The target is a YbaY family lipoprotein from an unclassified Caulobacter.

Target sequence: MRRSALSALCALGLLAACASPEKAEPAAASAVTGTVTYRERILLPPTSTLTVRLEDVSRADAPATTLAEQTRVIGPNAPPYPFRLKYEPGWIEPNHTYAVRAEIHEPDGTLRFTTTTRHAVLTQGAPSEVEIVMEAAH

Starting minibinder sequence: QYSPEEFLERFLELAKEEGFTISDSIKATMRKIAAEAKSFDEFMDKLIRFLNANPQDEMLELAERLAAQQ

Predicted complex (target, then binder):
């Protein structure tokens, strides 16, 4: 199935004028960093995953807008799990509220751990580095 | 010629055919970008910036390739 999508090419001209793709690493101020942990002393299944998301949570009556997300295999490794979320800095509004969420899923998709409190970042005096303690989902 | 929303749905179809898994949260943001853009150029700029911040290099290449066909 991959043959139909990959035959077209282009493009390098679109990137030449404005933003440099050579800036492969964002500036340090363009990332949220920290650690994710849980308190339970358990061994996760080998292919359990951690997903960390940066969200705009300014509107309580609307779904959060995800600005950045990473998923990686962490099982059976024990916490804490360091993370670094790059984000597009032009999307950050000073009067908005941004937060980090985290979830651990077992290989079959079962949610095992999740954040249950707001971990505010970036704006309104909040830091760009956070320590997150998740709670068991069940 | 595709609108932003039509482009995005074709992009997501091709990504699925290539075996890429895109989370529902990421798809929701892409759909918001497409729905709110006032032009195709604005849509593509925001989509490319979003994909750069959420790097899956093959997805960025796919988006650029599809845009060139437009």
């Amino acid at each position: 199935m991959r043959r139909s999508a990959l035959s077209a090419l282009c493009a390098l001209g679109l990137l030449a004028a404005c933003a440099s793709p050579e800036k492969a690493e964002p500036a340090a101020a363009s990332a949220v960093t920290g650690t994710v942990t849980y308190r339970e002393r358990i061994l996760l299944p080998p292919t359990s995953t951690l997903t960390v998301r940066l969200e705009d949570v300014s509107r309580a009556d609307a779904p959060a807008t995800t600005l950045a997300e990473q998923t990686r295999v962490i099982g059976p490794n024990a916490p804490p799990y360091p993370f670094r979320l790059k984000y597009e800095p032009g999307w950050i509004e000073p009067n908005h509220t941004y937060a980090v969420r985290a979830e651990i899923h077992e290989p079959d998709g079962t949610l095992r751990f999740t954040t249950t409190t707001r971990h505010a970042v970036l704006t309104q005096g909040a830091p760009s580095e956070v320590e997150i303690v998740m709670e068991a989902a069940h | 010629q595709y609108s932003p929303e039509e482009f995005l749905e074709r992009f997501l179809e091709l990504a699925k055919e290539e075996g890429f898994t895109i989370s529902d949260s990421i798809k929701a943001t892409m759909r918001k970008i497409a729905a709110e853009a006032k032009s195709f150029d604005e849509f593509m700029d925001k989509l490319i910036r979003f994909l750069n911040a959420n790097p899956q290099d093959e997805m960025l290449e796919l988006a650029e390739r599809l845009a060139a066909q437009q």

Every structure and effect described here comes from computational prediction, not from measurement.

## Round 1: A53->V/P55->N

Does A53->V/P55->N strengthen predicted binding over the starting design? The binder's A53, in helix 3, rests against target Y87 and E88, while loop residue P55 has no steady contact.

Yes, by a large margin, and this becomes the current lead. The binder shifts, V53 lies against target K86 and Y87, and N55 hydrogen-bonds to K86. Added nonpolar bulk and a new polar partner could both contribute.

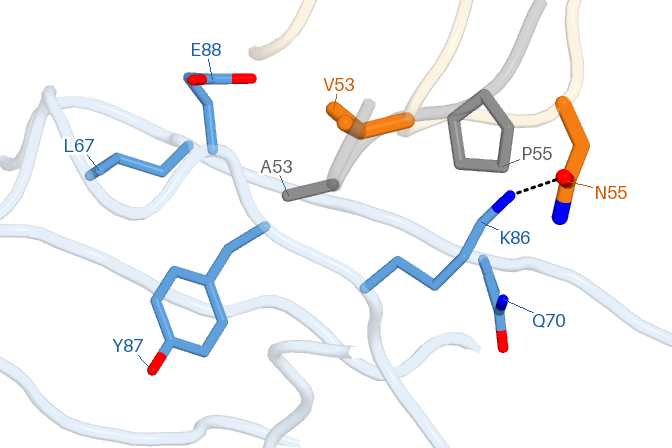
A53->V/P55->N near target K86, Y87 and E88, with old side chains gray, new ones orange and target residues blue. Dashes in these pictures mark polar contacts in a single prediction; only those that persist from model to model count as bonds in the text.

## Round 2: F50->I/N52->E/V53->A

Does F50->I/N52->E/V53->A hurt or help predicted binding? In helix 3, F50 contacts target L67 and W91, N52 grazes K86, and V53 meets K86 and Y87.

It hurts greatly. I50 loses target L67, A53 loses K86, and E52 sits near the like-charged E88. Poorer packing and repulsion are both plausible causes.

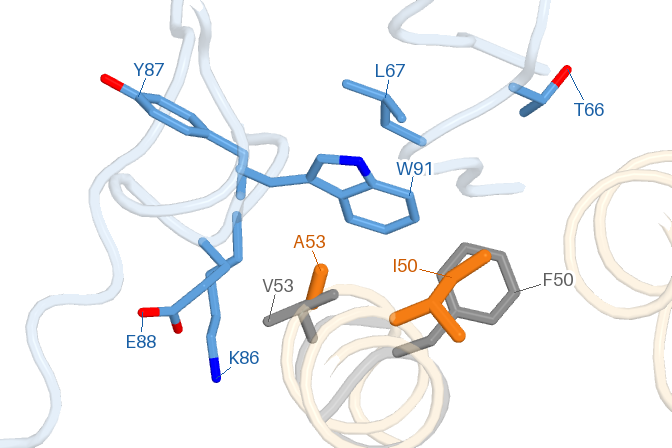
V53->A and F50->I near target L67, K86, Y87 and W91.

## Round 3: Q1->Y/F50->I

Is Q1->Y/F50->I predicted to bind more tightly than the current lead? The binder's Q1 has no steady contact, while F50 spans target L67 and W91.

No, predicted binding is far weaker. Y1 makes no lasting contact, and I50 again misses L67, although binder K46 and R49 now lean on W91. Isoleucine probably lacks the ring's reach.

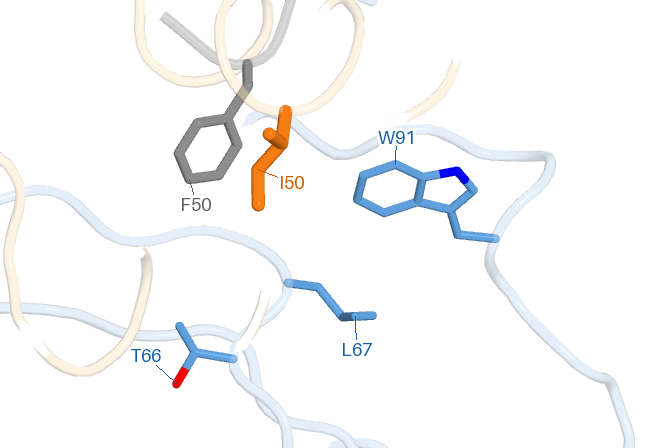
F50->I beside target T66, L67 and W91.

## Round 4: I26->Y

Does I26->Y bring stronger predicted binding? I26, in the binder's helix 2, lies against target E69.

No, it weakens sharply, and the binder cannot be placed reliably. Tyrosine may be too bulky to fit beside this target strand.

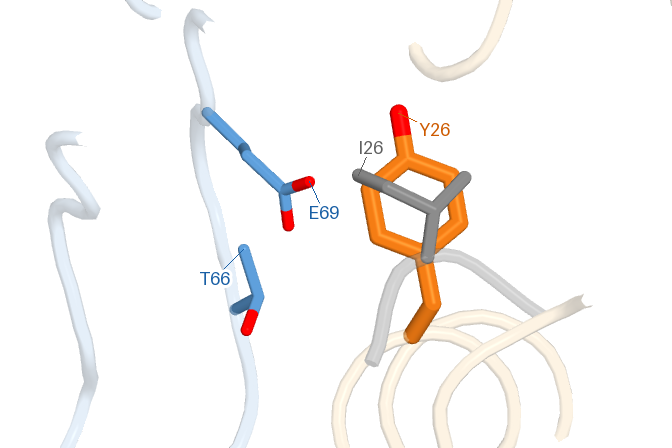
I26->Y near target T66 and E69.

## Round 5: E64->K/Q70->E

Is E64->K/Q70->E expected to hurt or help? Neither binder residue, in helix 4 and at the chain's end, steadily touches the target.

It hurts predicted binding. The binder shifts, but neither replacement gains a partner, so the contacts leave the loss unexplained.

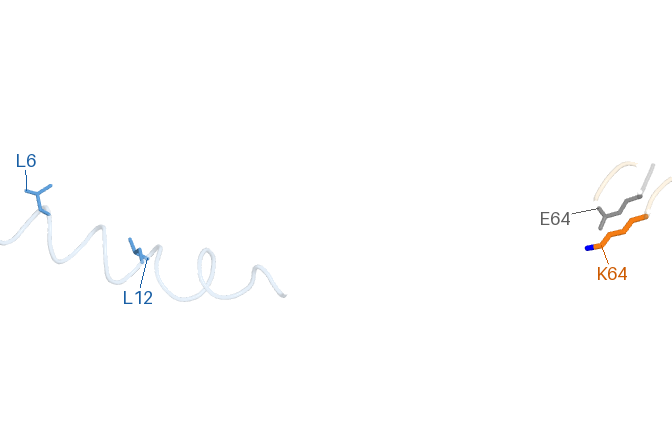
E64->K with target L6 and L12.

## Round 6: F40->Y/A67->Q

Does the F40->Y/A67->Q variant bind more tightly in the prediction? The binder's F40 (helix 3) and A67 (helix 4) have no steady target contacts.

No, predicted binding is essentially unchanged, so the current lead stays. Neither replacement engages the target. Binder K46 gains packing with target W91 while R49 loses its packing with E88, changes that may offset each other.

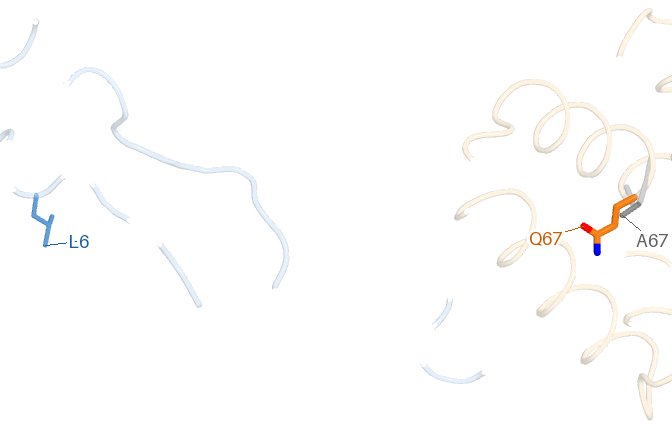
A67->Q with target L6.

## Round 7: T21->E

Does T21->E strengthen predicted binding? T21 sits in a binder loop with no regular target partner.

No, it roughly matches the current lead and is not kept. E21 finds no partner either, which probably explains why the charge is tolerated.

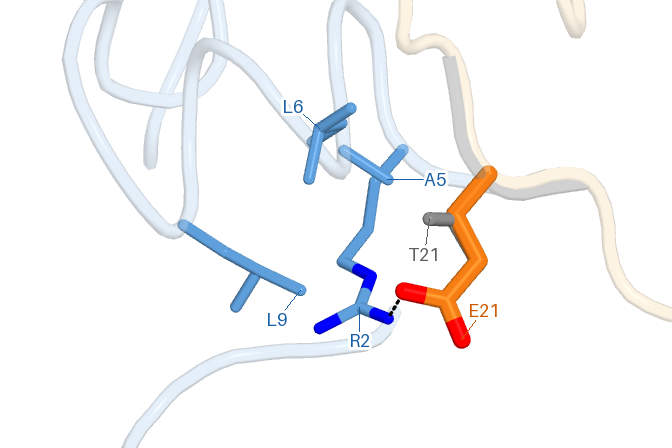
T21->E with target R2, A5, L6 and L9, the old binder overlaid on the new pose.

## Round 8: F50->R/E64->H/A68->G

Does F50->R/E64->H/A68->G hurt or help predicted binding? F50 covers target L67 and W91, while helix 4 residues E64 and A68 lack steady contacts.

It hurts badly, leaving no trustworthy placement. A charge on that hydrophobic patch is the likeliest cause, though glycine may also loosen helix 4.

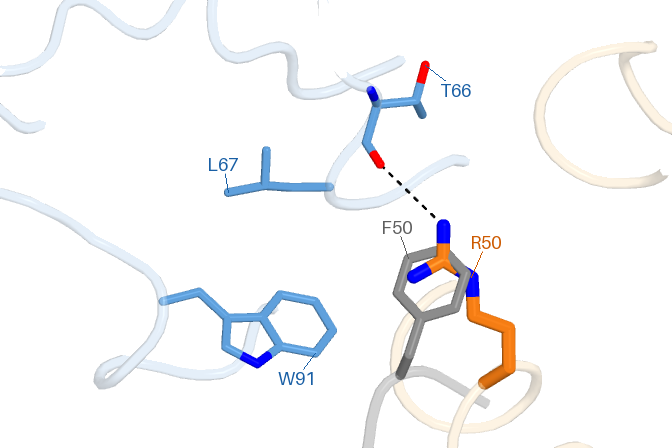
F50->R near target T66, L67 and W91.

## Round 9: K32->E/D45->K

Is K32->E/D45->K predicted to bind more tightly? K32, in helix 2, hydrogen-bonds to target T65, and D45, in helix 3, has no steady contact.

No, predicted binding is much weaker. The binder moves, yet E32 keeps the bond to T65 and K45 gains no partner. The contacts do not account for the drop.

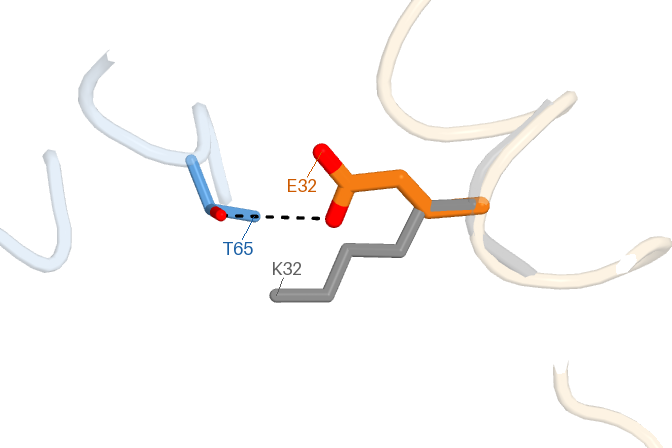
K32->E beside target T65.

## Round 10: V53->P/N54->Q

Does V53->P/N54->Q bring stronger predicted binding? At the end of helix 3, V53 meets target K86 and Y87, and N54 hydrogen-bonds to the backbone of E69.

No, it falls steeply, and the binder's position becomes uncertain. Proline may distort the helix, and the longer glutamine may overshoot the target backbone.

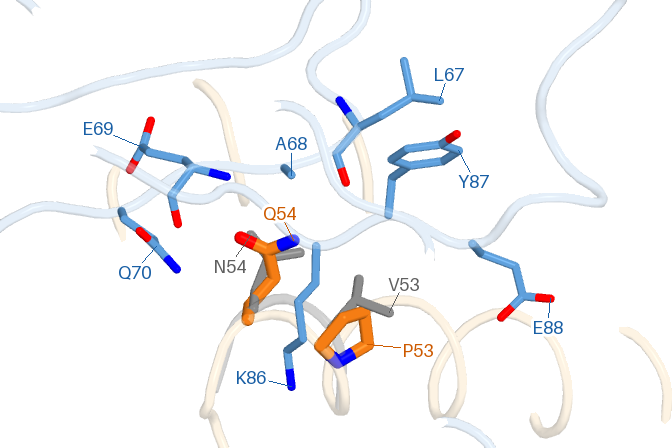
V53->P/N54->Q overlaid on the earlier pose, near target E69, K86 and Y87.

## Round 11: K32->R/F50->R/A68->V

Is K32->R/F50->R/A68->V expected to hurt or help? K32 bonds to target T65, F50 contacts L67 and W91, and the binder's A68 has no steady partner.

It hurts predicted binding severely, and no reliable complex emerges. R50 is shared with round 8, which casts suspicion on it without isolating it.

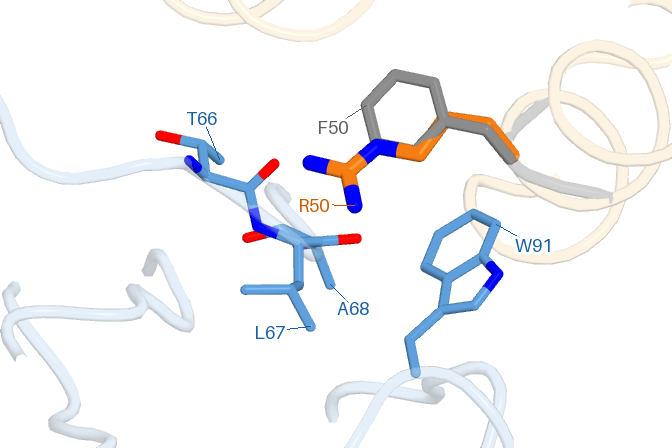
F50->R overlaid on the earlier pose, near target L67 and W91.

## Round 12: K46->L/A68->T

Does the K46->L/A68->T variant bind more tightly in the prediction? K46, in helix 3, just brushes target W91, and the binder's A68 makes no lasting contact.

No, predicted binding is weaker. L46 still only skims W91 and T68 gains nothing. Binder R49 loses its packing with target E88, but that also happened harmlessly in round 6, so the cause is unclear.

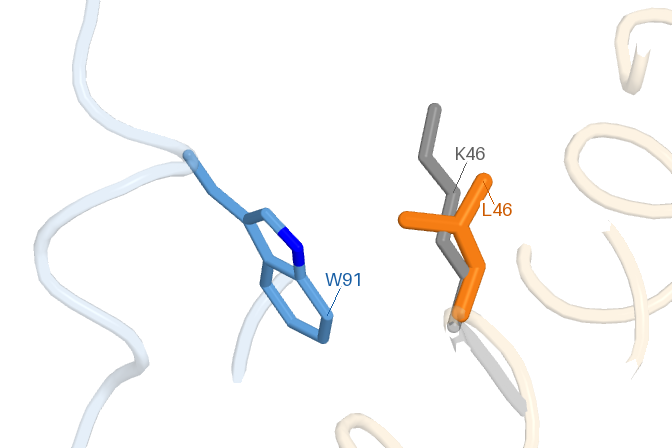
K46->L beside target W91.

## Round 13: S23->Y

Does S23->Y strengthen predicted binding? S23, in the loop before helix 2, hydrogen-bonds to target E69.

No, it weakens greatly, and no dependable pose is found. Tyrosine keeps a hydroxyl but probably holds it too far out, on a ring that crowds the site.

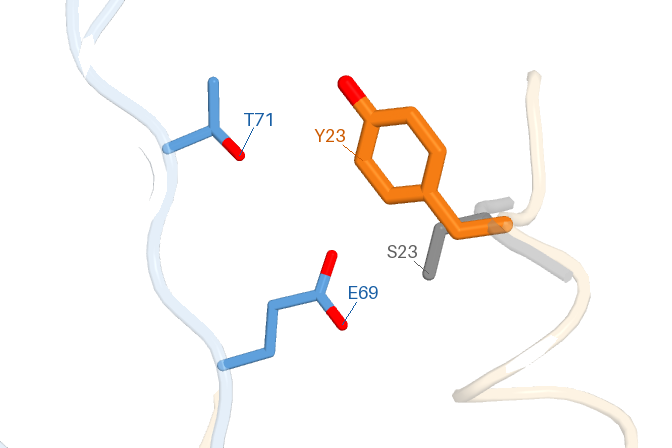
S23->Y near target E69 and T71.

## Round 14: F40->K/D41->N/R49->W

Does F40->K/D41->N/R49->W hurt or help predicted binding? In helix 3, F40 and D41 lack steady target contacts, while R49 lies along target E88 and forms a salt bridge with it.

It hurts considerably, even though W49 hydrogen-bonds to E88 and presses against both E88 and W91. K40 and N41 gain no partners. The bulky ring may displace the binder, or losing F40 may undermine its fold.

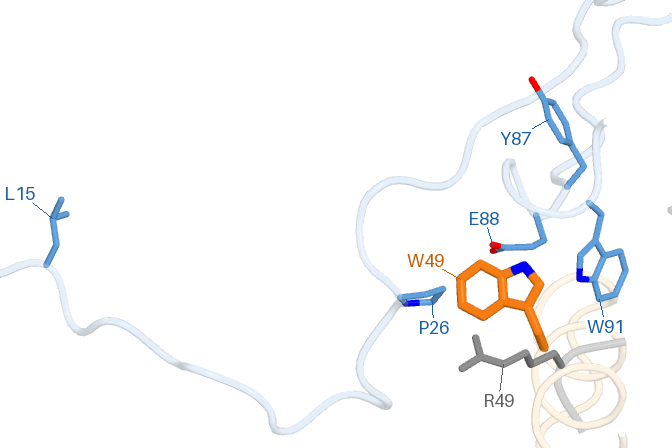
R49->W near target Y87, E88 and W91.

## Round 15: I26->L

Is I26->L predicted to bind more tightly than the current lead? The binder's I26 rests on target E69.

Yes, predicted binding is tighter, and this becomes the current lead. L26 keeps the E69 contact as the binder shifts. Leucine has the same size but branches farther from the backbone, which may fit better here and favors a helix.

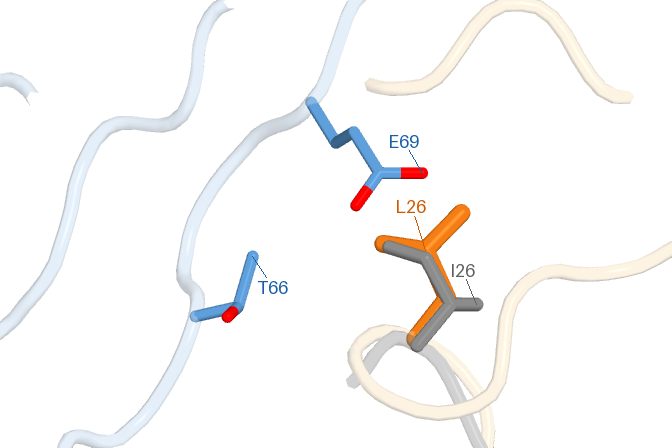
I26->L beside target T66 and E69.

## Round 16: S25->T/L26->M/K46->E

Does S25->T/L26->M/K46->E bring stronger predicted binding? In helix 2, S25 hydrogen-bonds to target R53 and E69 and touches T66, while L26 meets E69. Binder K46 grazes target W91.

No, it drops sharply, with no reliable placement. Threonine's extra methyl could crowd the serine's site, but methionine's flexibility or the reversed charge could matter too.

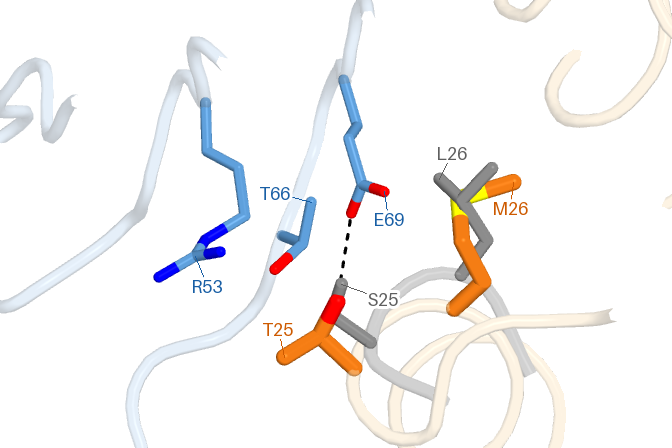
S25->T and L26->M near target R53, T66 and E69.

## Round 17: S25->L/R49->F

Is S25->L/R49->F expected to hurt or help? S25 bonds to target R53 and E69 beside T66, and R49 forms a salt bridge with E88.

It hurts predicted binding heavily, and the complex is uncertain. Both mutations put nonpolar side chains against charged target residues, probably leaving those charges poorly satisfied.

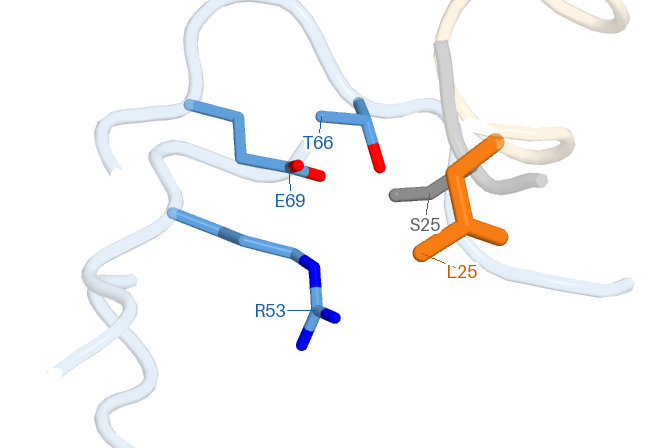
S25->L near target R53, T66 and E69.

## Round 18: L14->A/D45->N/R49->Q

Does the L14->A/D45->N/R49->Q variant bind more tightly in the prediction? The binder's L14 (helix 1) and D45 have no steady contacts, while R49 pairs with the charge of target E88.

Yes, predicted binding improves, making this the current lead. Q49 lies against E88 and hydrogen-bonds to W91, while A14 and N45 stay out of contact. Binder I33 gains contact with target W91, and S25 loses its bond to E69. Closer engagement of W91 may outweigh the lost salt bridge, though no single mutation can be credited.

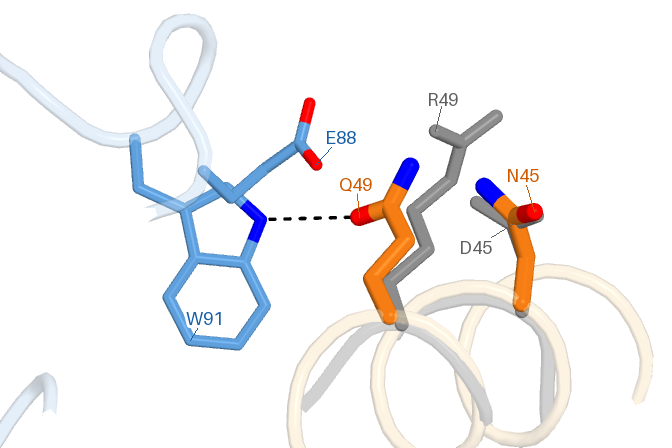
R49->Q and D45->N near target E88 and W91.

## What the predictions favor

The best design carries L14->A/I26->L/D45->N/R49->Q/A53->V/P55->N. Its interface is confidently modelled, and it is predicted to bind far more strongly than the start.

Final sequence: QYSPEEFLERFLEAAKEEGFTISDSLKATMRKIAAEAKSFDEFMNKLIQFLNVNNQDEMLELAERLAAQQ

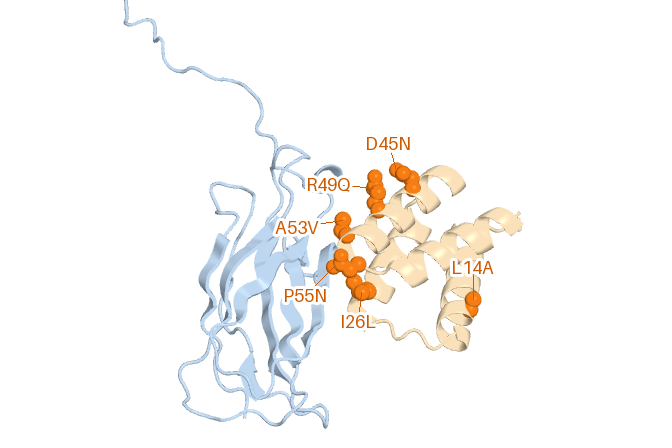
The final complex, with the target pale blue, the binder pale orange and side chains that differ from the start as orange spheres.

The predictions favor hydrophobic cover for target L67 and W91. Binder F50 spans both, with I33 and K46 also meeting W91, and every variant with isoleucine or arginine at 50 fares far worse. Nearby, a neutral, polar Q49 bonds to W91, so a salt bridge to target E88 appears dispensable.

Along the target strand from T65 to E69, they favor compact polar side chains at binder S23, S25, T29 and N54, with the last two bonding to the target backbone. Leucine is preferred at binder 26, and K32 rests against target T65. Around target K86 and Y87, the favored pairing is a small hydrophobe, V53, with a hydrogen-bonding N55.

The clearest thing to avoid is tyrosine at binder 23 or 26. Combined mutations also suggest avoiding larger residues at 25, aromatic rings at 49, proline at 53 and a negative charge at 52 beside target E88.